Scientist: The target is a cupredoxin domain-containing protein from Mycobacteriaceae, with this sequence: MTRLIALGFATLLFVTACSSGNVTTTSSTAAGPAGAATEAGPAGAATEAGPVGAATTPATATTAAGPTITISDFKFGAPLTVKPGASVTVVNSDSAEHTVTADSGSAFNAEVSGKGTTTFTAPTQPGTYAFHCTYHPTMHGQLTVQ

The starting design is a 92-residue minibinder: YSFLYRARRRFRRRYGRSPGRDEEEFREFVAEAVRERFRGDEEAIREAEEQLEASADELRKVPPGRERRRLRRKLERNFDLWLEQNFPEHFR

Folding the sequences together gives this model.
Amino acid sequence: MTRLIALGFATLLFVTACSSGNVTTTSSTAAGPAGAATEAGPAGAATEAGPVGAATTPATATTAAGPTITISDFKFGAPLTVKPGASVTVVNSDSAEHTVTADSGSAFNAEVSGKGTTTFTAPTQPGTYAFHCTYHPTMHGQLTVQ
Amino acid sequence: YSFLYRARRRFRRRYGRSPGRDEEEFREFVAEAVRERFRGDEEAIREAEEQLEASADELRKVPPGRERRRLRRKLERNFDLWLEQNFPEHFR
Repeated sequence: MTRLIALGFATLLFVTACSSGNVTTTSSTAAGPAGAATEAGPAGAATEAGPVGAATTPATATTAAGPTITISDFKFGAPLTVKPGASVTVVNSDSAEHTVTADSGSAFNAEVSGKGTTTFTAPTQPGTYAFHCTYHPTMHGQLTVQ
Repeated sequence: YSFLYRARRRFRRRYGRSPGRDEEEFREFVAEAVRERFRGDEEAIREAEEQLEASADELRKVPPGRERRRLRRKLERNFDLWLEQNFPEHFR
């Protein structure tokens, strides 16, 4: 009987909605029959060719200089330690989409598309934060903030 | 065709309706289908049932409505992908 209360999660929905609405609108996608899914930063190597529009080759999400959580084969990489409030990059090498979702509370919840890259802000309170993928909740990882 | 696509077809054939409204009912149907498909591989069954139960827990966190339906569809699609990649010997 103890479930109906945790509605706090509903508050996140609009953040993901079209928040990037008026981005540059360079969704080169505009043209693409699909293949134009030039999402930023897939792990793959891609070569820019457009003299216009897209502006960016998703050159290769090779080198995240900052702290990076990697995903492949439905597994998170090694535990990561970051500073409070750091921007953490998530690089997903799987074709399946994943999330980096704190196991308790709502400390963080970042969704990453297949072959995609995203970022989220690490908690500001020091501690060890276990996380999982919401879509494959048996996938576990750990983020330490110190 | 994916595992869940075939499970939905079997559900419709058995109950005469689509499963989309009762998330728990379909989840239990899928668990049954997993046990049948993976018969003899107790580890695969355990892992798949664990994934299904954990997925149900994620759905319960979201109130009924558009966002929960969106999450359910993502959970289902990603369950198919996870099954095929982790247990390819049971697929076909």

Where do they meet?

Colleague: Mostly on the target's loops, around Phe74, Glu97 and the stretch from Thr134 to Thr138. The binder's helix 3 lies along target Pro137 and Thr138 and reaches His132 on a strand. Helix 4 covers target Tyr135, His136 and Phe74 and meets the acidic Glu97 and Glu111. All structures and binding effects here are computed estimates that experiments would have to confirm.

Scientist: I45L replaces binder Ile45, a helix 3 residue with no lasting target contact. Is this variant a weaker or stronger partner?

Colleague: Apparently neither, by prediction. The pose shifts, but Leu45 makes no lasting contact either, so the target probably has little way to tell these similar side chains apart. The starting sequence remains the working design, against which we judge each replacement.

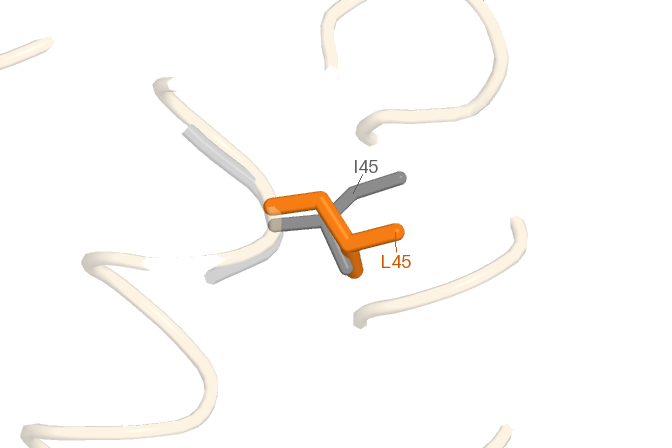
I45L, with the old side chain gray and the new one orange; target residues, blue in close-ups, are too distant to appear here. The close-ups each come from a single predicted structure, whose polar contacts are dashed; the text counts only contacts that most of the models share.

Scientist: Binder Asn86, on helix 4, only grazes target Phe74. True or false: N86M changes binding very little.

Colleague: False; predicted binding improves. The pose shifts and Met86 rests against Phe74. A flexible, nonpolar side chain probably covers that aromatic ring better than a short polar amide does. N86M joins the working design.

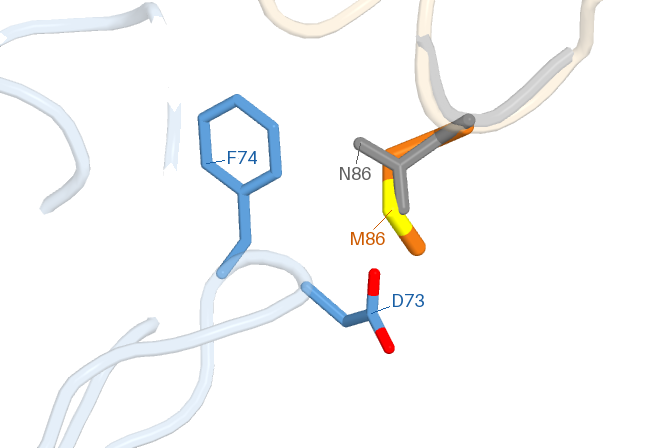
N86M beside target Asp73 and Phe74.

Scientist: Binder Leu75, on helix 4, lies against target Tyr135. Is L75P a gain or a loss for binding?

Colleague: Seemingly a large loss, with no reliable bound arrangement predicted. Proline lacks the backbone NH needed for helical hydrogen bonding, so it probably distorts helix 4 as well as removing leucine's fit against the ring. Leu75 stays.

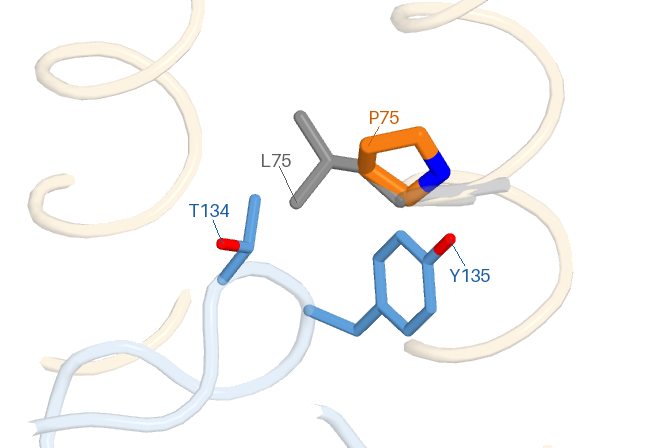
L75P laid onto the earlier pose, with target Thr134 and Tyr135.

Scientist: Binder Trp82, on helix 4, contacts target Phe74 and His136. Briefly: W82Y and binding?

Colleague: Improves it greatly, in the prediction. Tyr82 itself packs only against Phe74, but binder Asn78 gains packing with target Glu97, and target Asp73 gains a hydrogen bond from binder Gln85 and contact with Met86. Binder Glu58 loses its hydrogen bond to target His132. The smaller ring may let helix 4 settle more snugly along the loops. W82Y is carried forward.

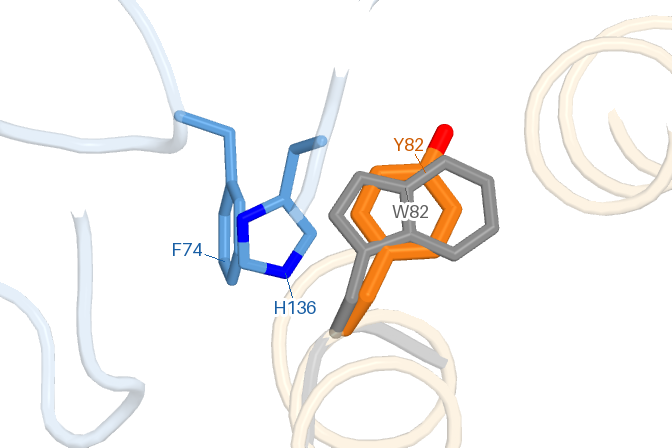
W82Y with target Phe74 and His136.

Scientist: Binder Ala54, on helix 3, sits against target Pro137. Does A54R make a weaker or stronger partner?

Colleague: Weaker, the prediction suggests. Arg54 still touches Pro137, but the pose shifts. A long, charged side chain is probably awkward to accommodate where a methyl group lets the helix lie close. We keep Ala54.

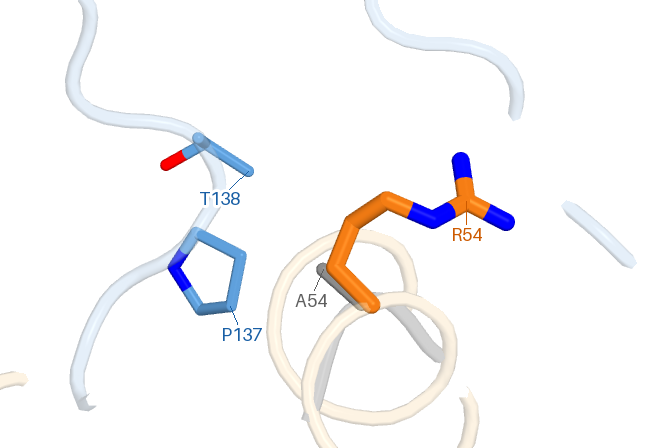
A54R near target Pro137 and Thr138.

Scientist: Binder Gln51, on helix 3, hydrogen-bonds to target Thr138. True or false: Q51N makes little difference.

Colleague: False; computed binding deteriorates. Asn51 loses that bond and merely brushes target His136. The amide is the same, but on a side chain one carbon shorter, so reach is the likely problem. Gln51 remains.

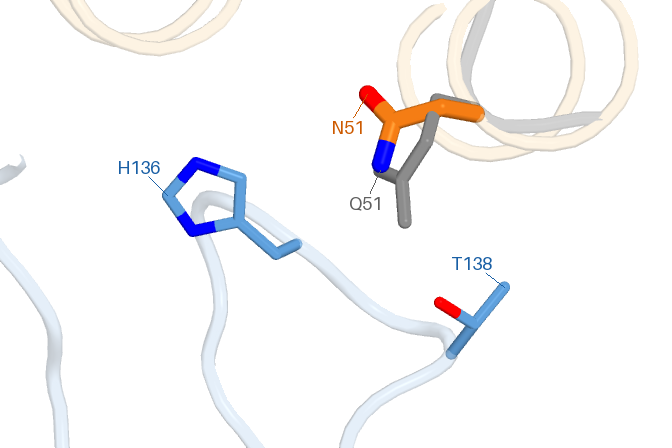
Q51N with target His136 and Thr138.

Scientist: Binder Lys74, on helix 4, packs against target Glu97 and Tyr135 and forms salt bridges with Glu97 and Glu111. Would you call K74E a gain or a loss?

Colleague: A large predicted loss, leaving no dependable pose. Reversing the charge removes the basis for the salt bridges and would put a carboxylate beside the target's glutamates, which probably repel it. Lys74 is retained.

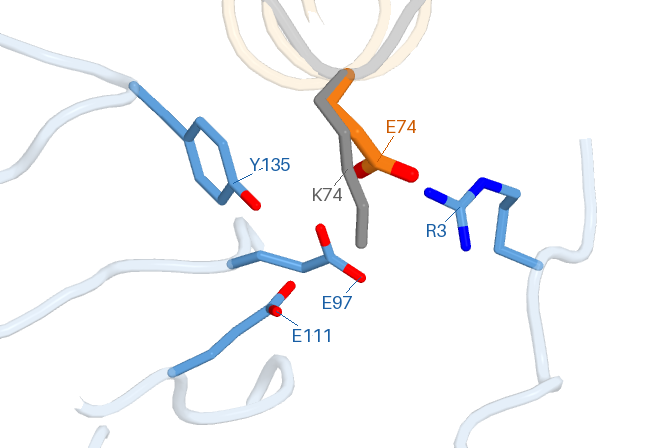
K74E laid onto the earlier pose, with target Arg3, Glu97, Glu111 and Tyr135.

Scientist: Back to binder Tyr82, resting on target Phe74. Briefly: Y82H and binding?

Colleague: Impairs it severely, as modelled. His82 contacts target Phe74 and His136, while binder Gln85 loses its hydrogen bond to target Asp73. The smaller, more polar ring may pack less effectively and seat its neighbours less well. Touching the same residues need not mean fitting them equally, and Tyr82 stays.

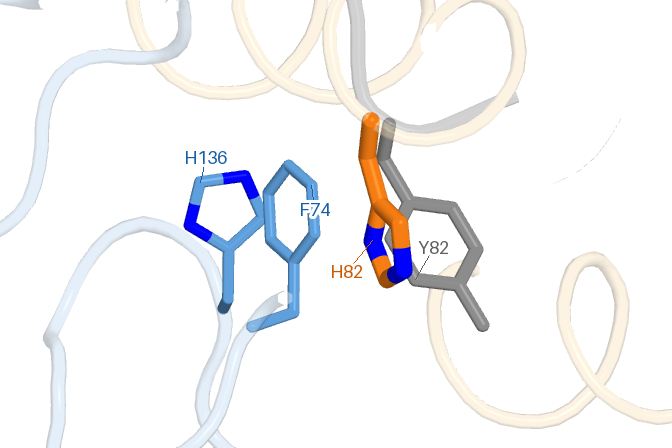
Y82H with target Phe74 and His136.

Scientist: Binder Ser2 lies in a loop, without persistent target contact. Is the S2T variant a weaker or stronger partner?

Colleague: Neither, it appears from the prediction. The pose shifts, but Thr2 also stays out of steady contact, so its added methyl group presumably has nothing to engage. The working design is unchanged.

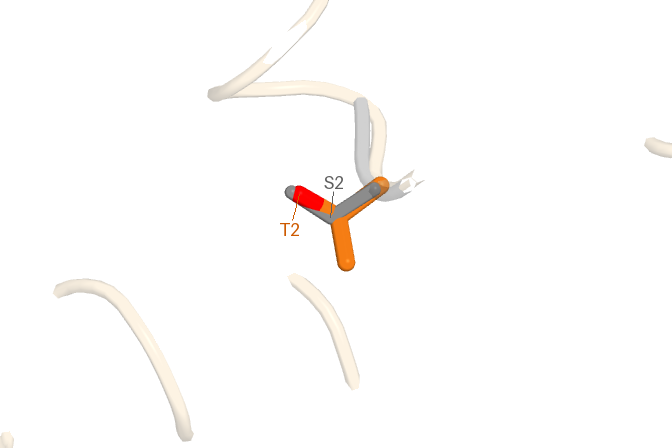
S2T, with no target residue near enough to draw.

Scientist: Binder Leu71, on helix 4, leans on target Tyr135. True or false: L71K hardly changes binding.

Colleague: False; predicted binding deteriorates sharply, and the binder cannot be placed with confidence. Lysine trades a branched hydrocarbon tip for a charged one, which is probably costly to shield from water against that ring. The replacement is dropped.

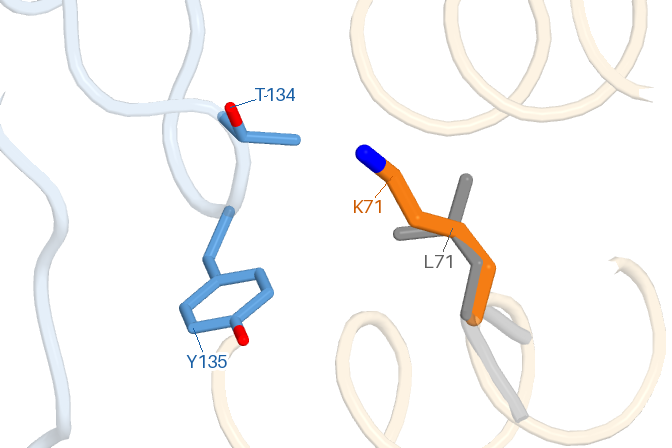
L71K laid onto the earlier pose, with target Thr134 and Tyr135.

Scientist: Y82D puts aspartate where binder Tyr82 meets target Phe74. A gain or a loss, in your view?

Colleague: Seemingly a heavy loss, with no convincing complex predicted. Aspartate is short and negatively charged, so it probably cannot supply the broad surface that tyrosine offers to a nonpolar ring. We keep Tyr82.

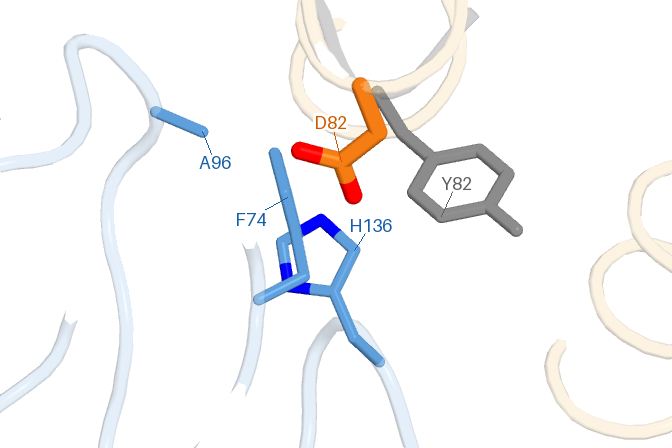
Y82D laid onto the earlier pose, with target Phe74, Ala96 and His136.

Scientist: Binder Asn78, on helix 4, nestles among target Glu97, Tyr135 and His136. It hydrogen-bonds to Glu97's side chain and backbone, and its own backbone bonds to His136. Briefly: N78Y and binding?

Colleague: Impairs it greatly, by prediction, and no trustworthy pose emerges. Tyrosine is probably too bulky for this enclosed spot, and its distant hydroxyl is unlikely to reproduce the compact amide's hydrogen bonds. Asn78 stays.

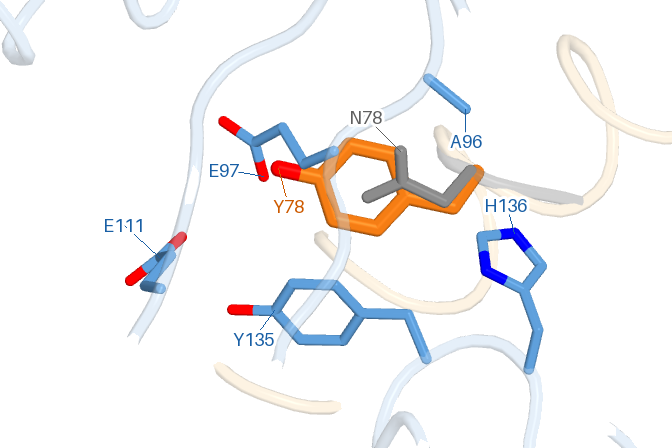
N78Y laid onto the earlier pose, with target Ala96, Glu97, Glu111, Tyr135 and His136.

Scientist: A54I replaces the binder alanine against target Pro137 with isoleucine. Is that a weaker or stronger partner?

Colleague: Much weaker, it appears, with no reliable pose predicted. Since arginine also hurts here, size looks like the shared difficulty. Isoleucine may fare worse because it branches next to the backbone and cannot bend away as arginine can. Ala54 remains.

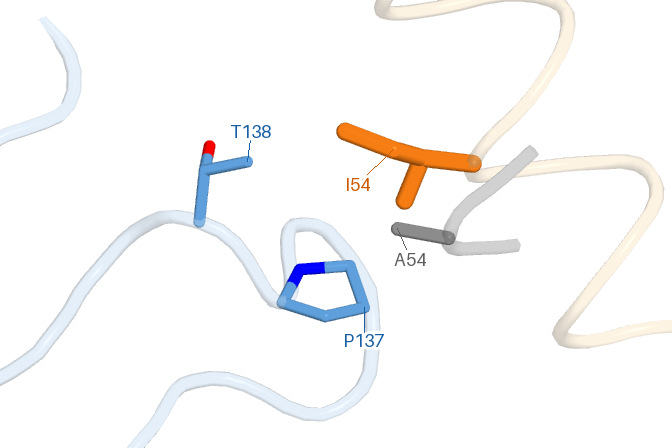
A54I with target Pro137 and Thr138.

Scientist: L71F puts phenylalanine where binder Leu71 touches target Tyr135. True or false: binding changes very little.

Colleague: False; predicted binding improves greatly. Phe71 spans target Thr134 and Tyr135. On helix 3, binder Gln51 and Ser55 gain hydrogen bonds to the target backbone at Thr138 and Tyr135 respectively, and binder Glu58 regains its bond to target His132. Some packing goes, between binder Lys74 and target Glu97 and between binder Asn78 and target His136. The broader nonpolar face probably covers the loop better and helps align helix 3 with it. L71F enters the working design.

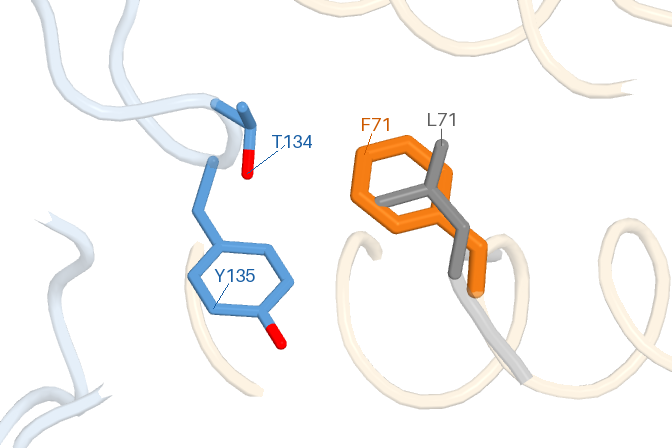
L71F with target Thr134 and Tyr135.

Scientist: Besides that bond to target His132, binder Glu58 lies against target Thr134 and Pro137. Is E58D a gain or a loss?

Colleague: A large loss, as computed. Asp58 keeps only the Pro137 contact, and the pose shifts. Binder Gln51 and Ser55 lose their bonds to the target backbone, and Phe71 leaves target Thr134. New packing of binder Asn78 on target His136 and binder Gln85 on target Asp94 does not compensate. With the charge unchanged, the likely trouble is that aspartate falls short of His132. Glu58 is kept.

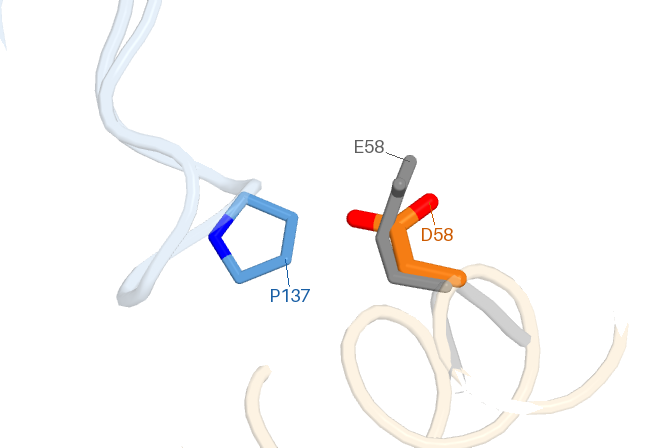
E58D beside target Pro137.

Scientist: Binder Phe79, on helix 4, has only glancing contact with target His136. Briefly: F79H and binding?

Colleague: Impairs it badly, in the prediction, and the binder adopts a different pose. His79 still just skims His136, so direct contacts do not explain the result. Phenylalanine may support the binder's own core, and it stays.

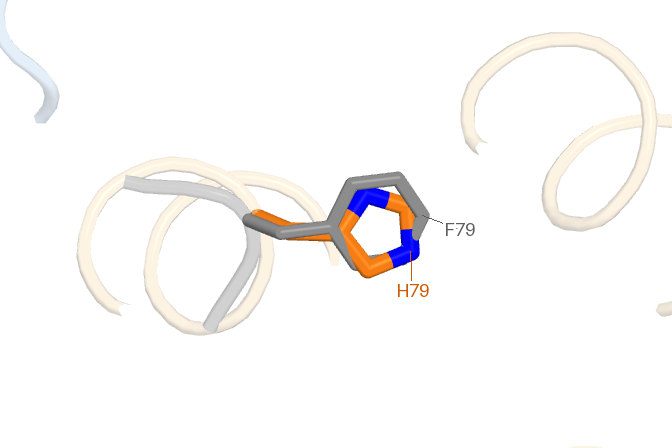
F79H, with no target residue close enough to show.

Scientist: L75I swaps the binder leucine resting on target Tyr135 for its isomer. A weaker or stronger partner?

Colleague: Weaker, the prediction indicates. Ile75 scarcely reaches Tyr135 and the pose shifts. Binder Glu58 loses its hold on target His132 and Thr134, although binder Asn78 gains packing with target His136. The isomers are similarly hydrophobic, so shape probably decides it, with leucine carrying its bulk farther from the helix. Leu75 remains.

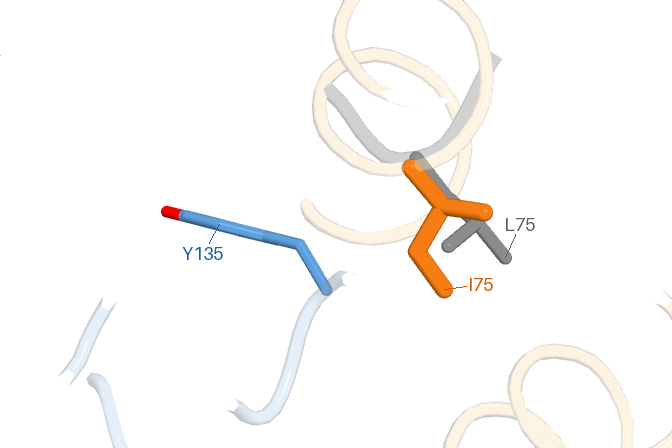
L75I beside target Tyr135.

Scientist: E58L puts leucine where binder Glu58 meets target His132, Thr134 and Pro137. True or false: binding changes very little.

Colleague: False; modelled binding deteriorates greatly. Leu58 touches only Thr134 in a shifted pose. Binder Gln51 and Ser55 lose their bonds to the target backbone, and Gln51 also stops packing against target Thr138. Taken with aspartate, this suggests the position needs both length and a hydrogen-bonding tip. Glu58 stays.

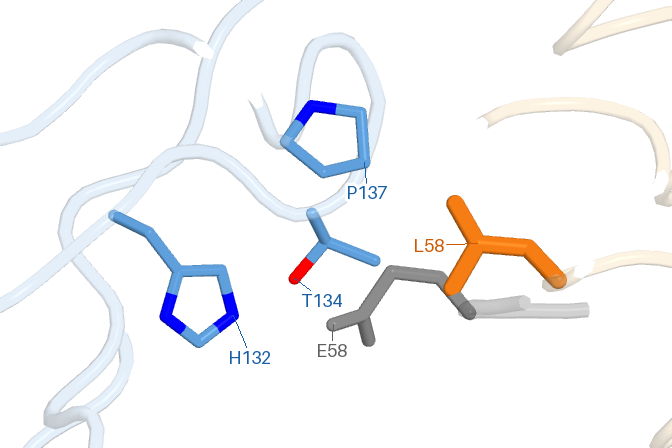
E58L with target His132, Thr134 and Pro137.

Scientist: In the present working design, binder Tyr82 contacts target Phe74 and His136. Is Y82V a gain or a loss?

Colleague: Seemingly a large loss; the prediction gives no dependable pose. Valine is nonpolar, but probably too short to span those rings, and it is less comfortable in a helix. Tyr82 is retained.

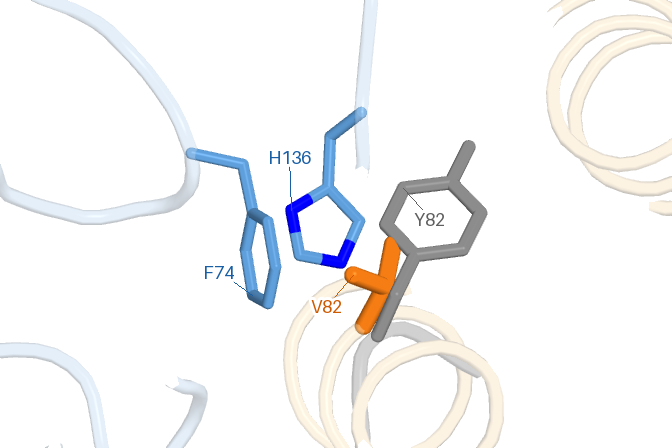
Y82V laid onto the earlier pose, with target Phe74 and His136.

Scientist: Which design comes out best overall?

Colleague: The one carrying N86M, W82Y and L71F. It is predicted to bind far better than the start, with a confidently modelled interface. Its sequence is: YSFLYRARRRFRRRYGRSPGRDEEEFREFVAEAVRERFRGDEEAIREAEEQLEASADELRKVPPGRERRRFRRKLERNFDLYLEQMFPEHFR

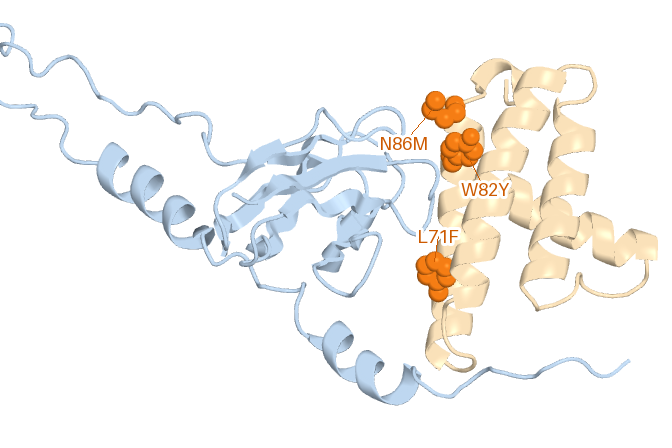
The final complex, with the target pale blue, the binder pale orange, and the side chains from L71F, W82Y and N86M as orange spheres.

Scientist: So what does this target want from a binder?

Colleague: On helix 4, the predictions favor well-fitted cover for the target's aromatic rings. Binder Phe71 and Leu75 cover target Tyr135, while binder Tyr82 and Met86 cover target Phe74. Shape seems to matter as much as hydrophobicity: phenylalanine beats leucine at 71, leucine beats isoleucine at 75, and tyrosine beats tryptophan, histidine, aspartate and valine at 82. Among these belong a positive Lys74, facing target Glu97 and Glu111, and a compact, polar Asn78, bonding to Glu97's backbone. Binder Leu81 touches target Ala96, and binder Gln85 bonds to target Asp73 and Asp94, though no variant tests either.

On helix 3, they favor a small Ala54 against target Pro137, flanked by polar side chains with enough reach: Gln51 for target Thr138 and Glu58 for target His132. Binder Ser55, also untested, adds a bond to the target backbone.

They disfavor shortening binder residues 51 or 58, removing the polar tip at 58, adding bulk at 54 or 78, and reversing the charge at 74. They also argue against lysine at 71, proline at 75, and histidine in place of Phe79, even though that residue hardly meets the target. The conservative replacements at 2 and 45, outside the interface, bring no predicted benefit.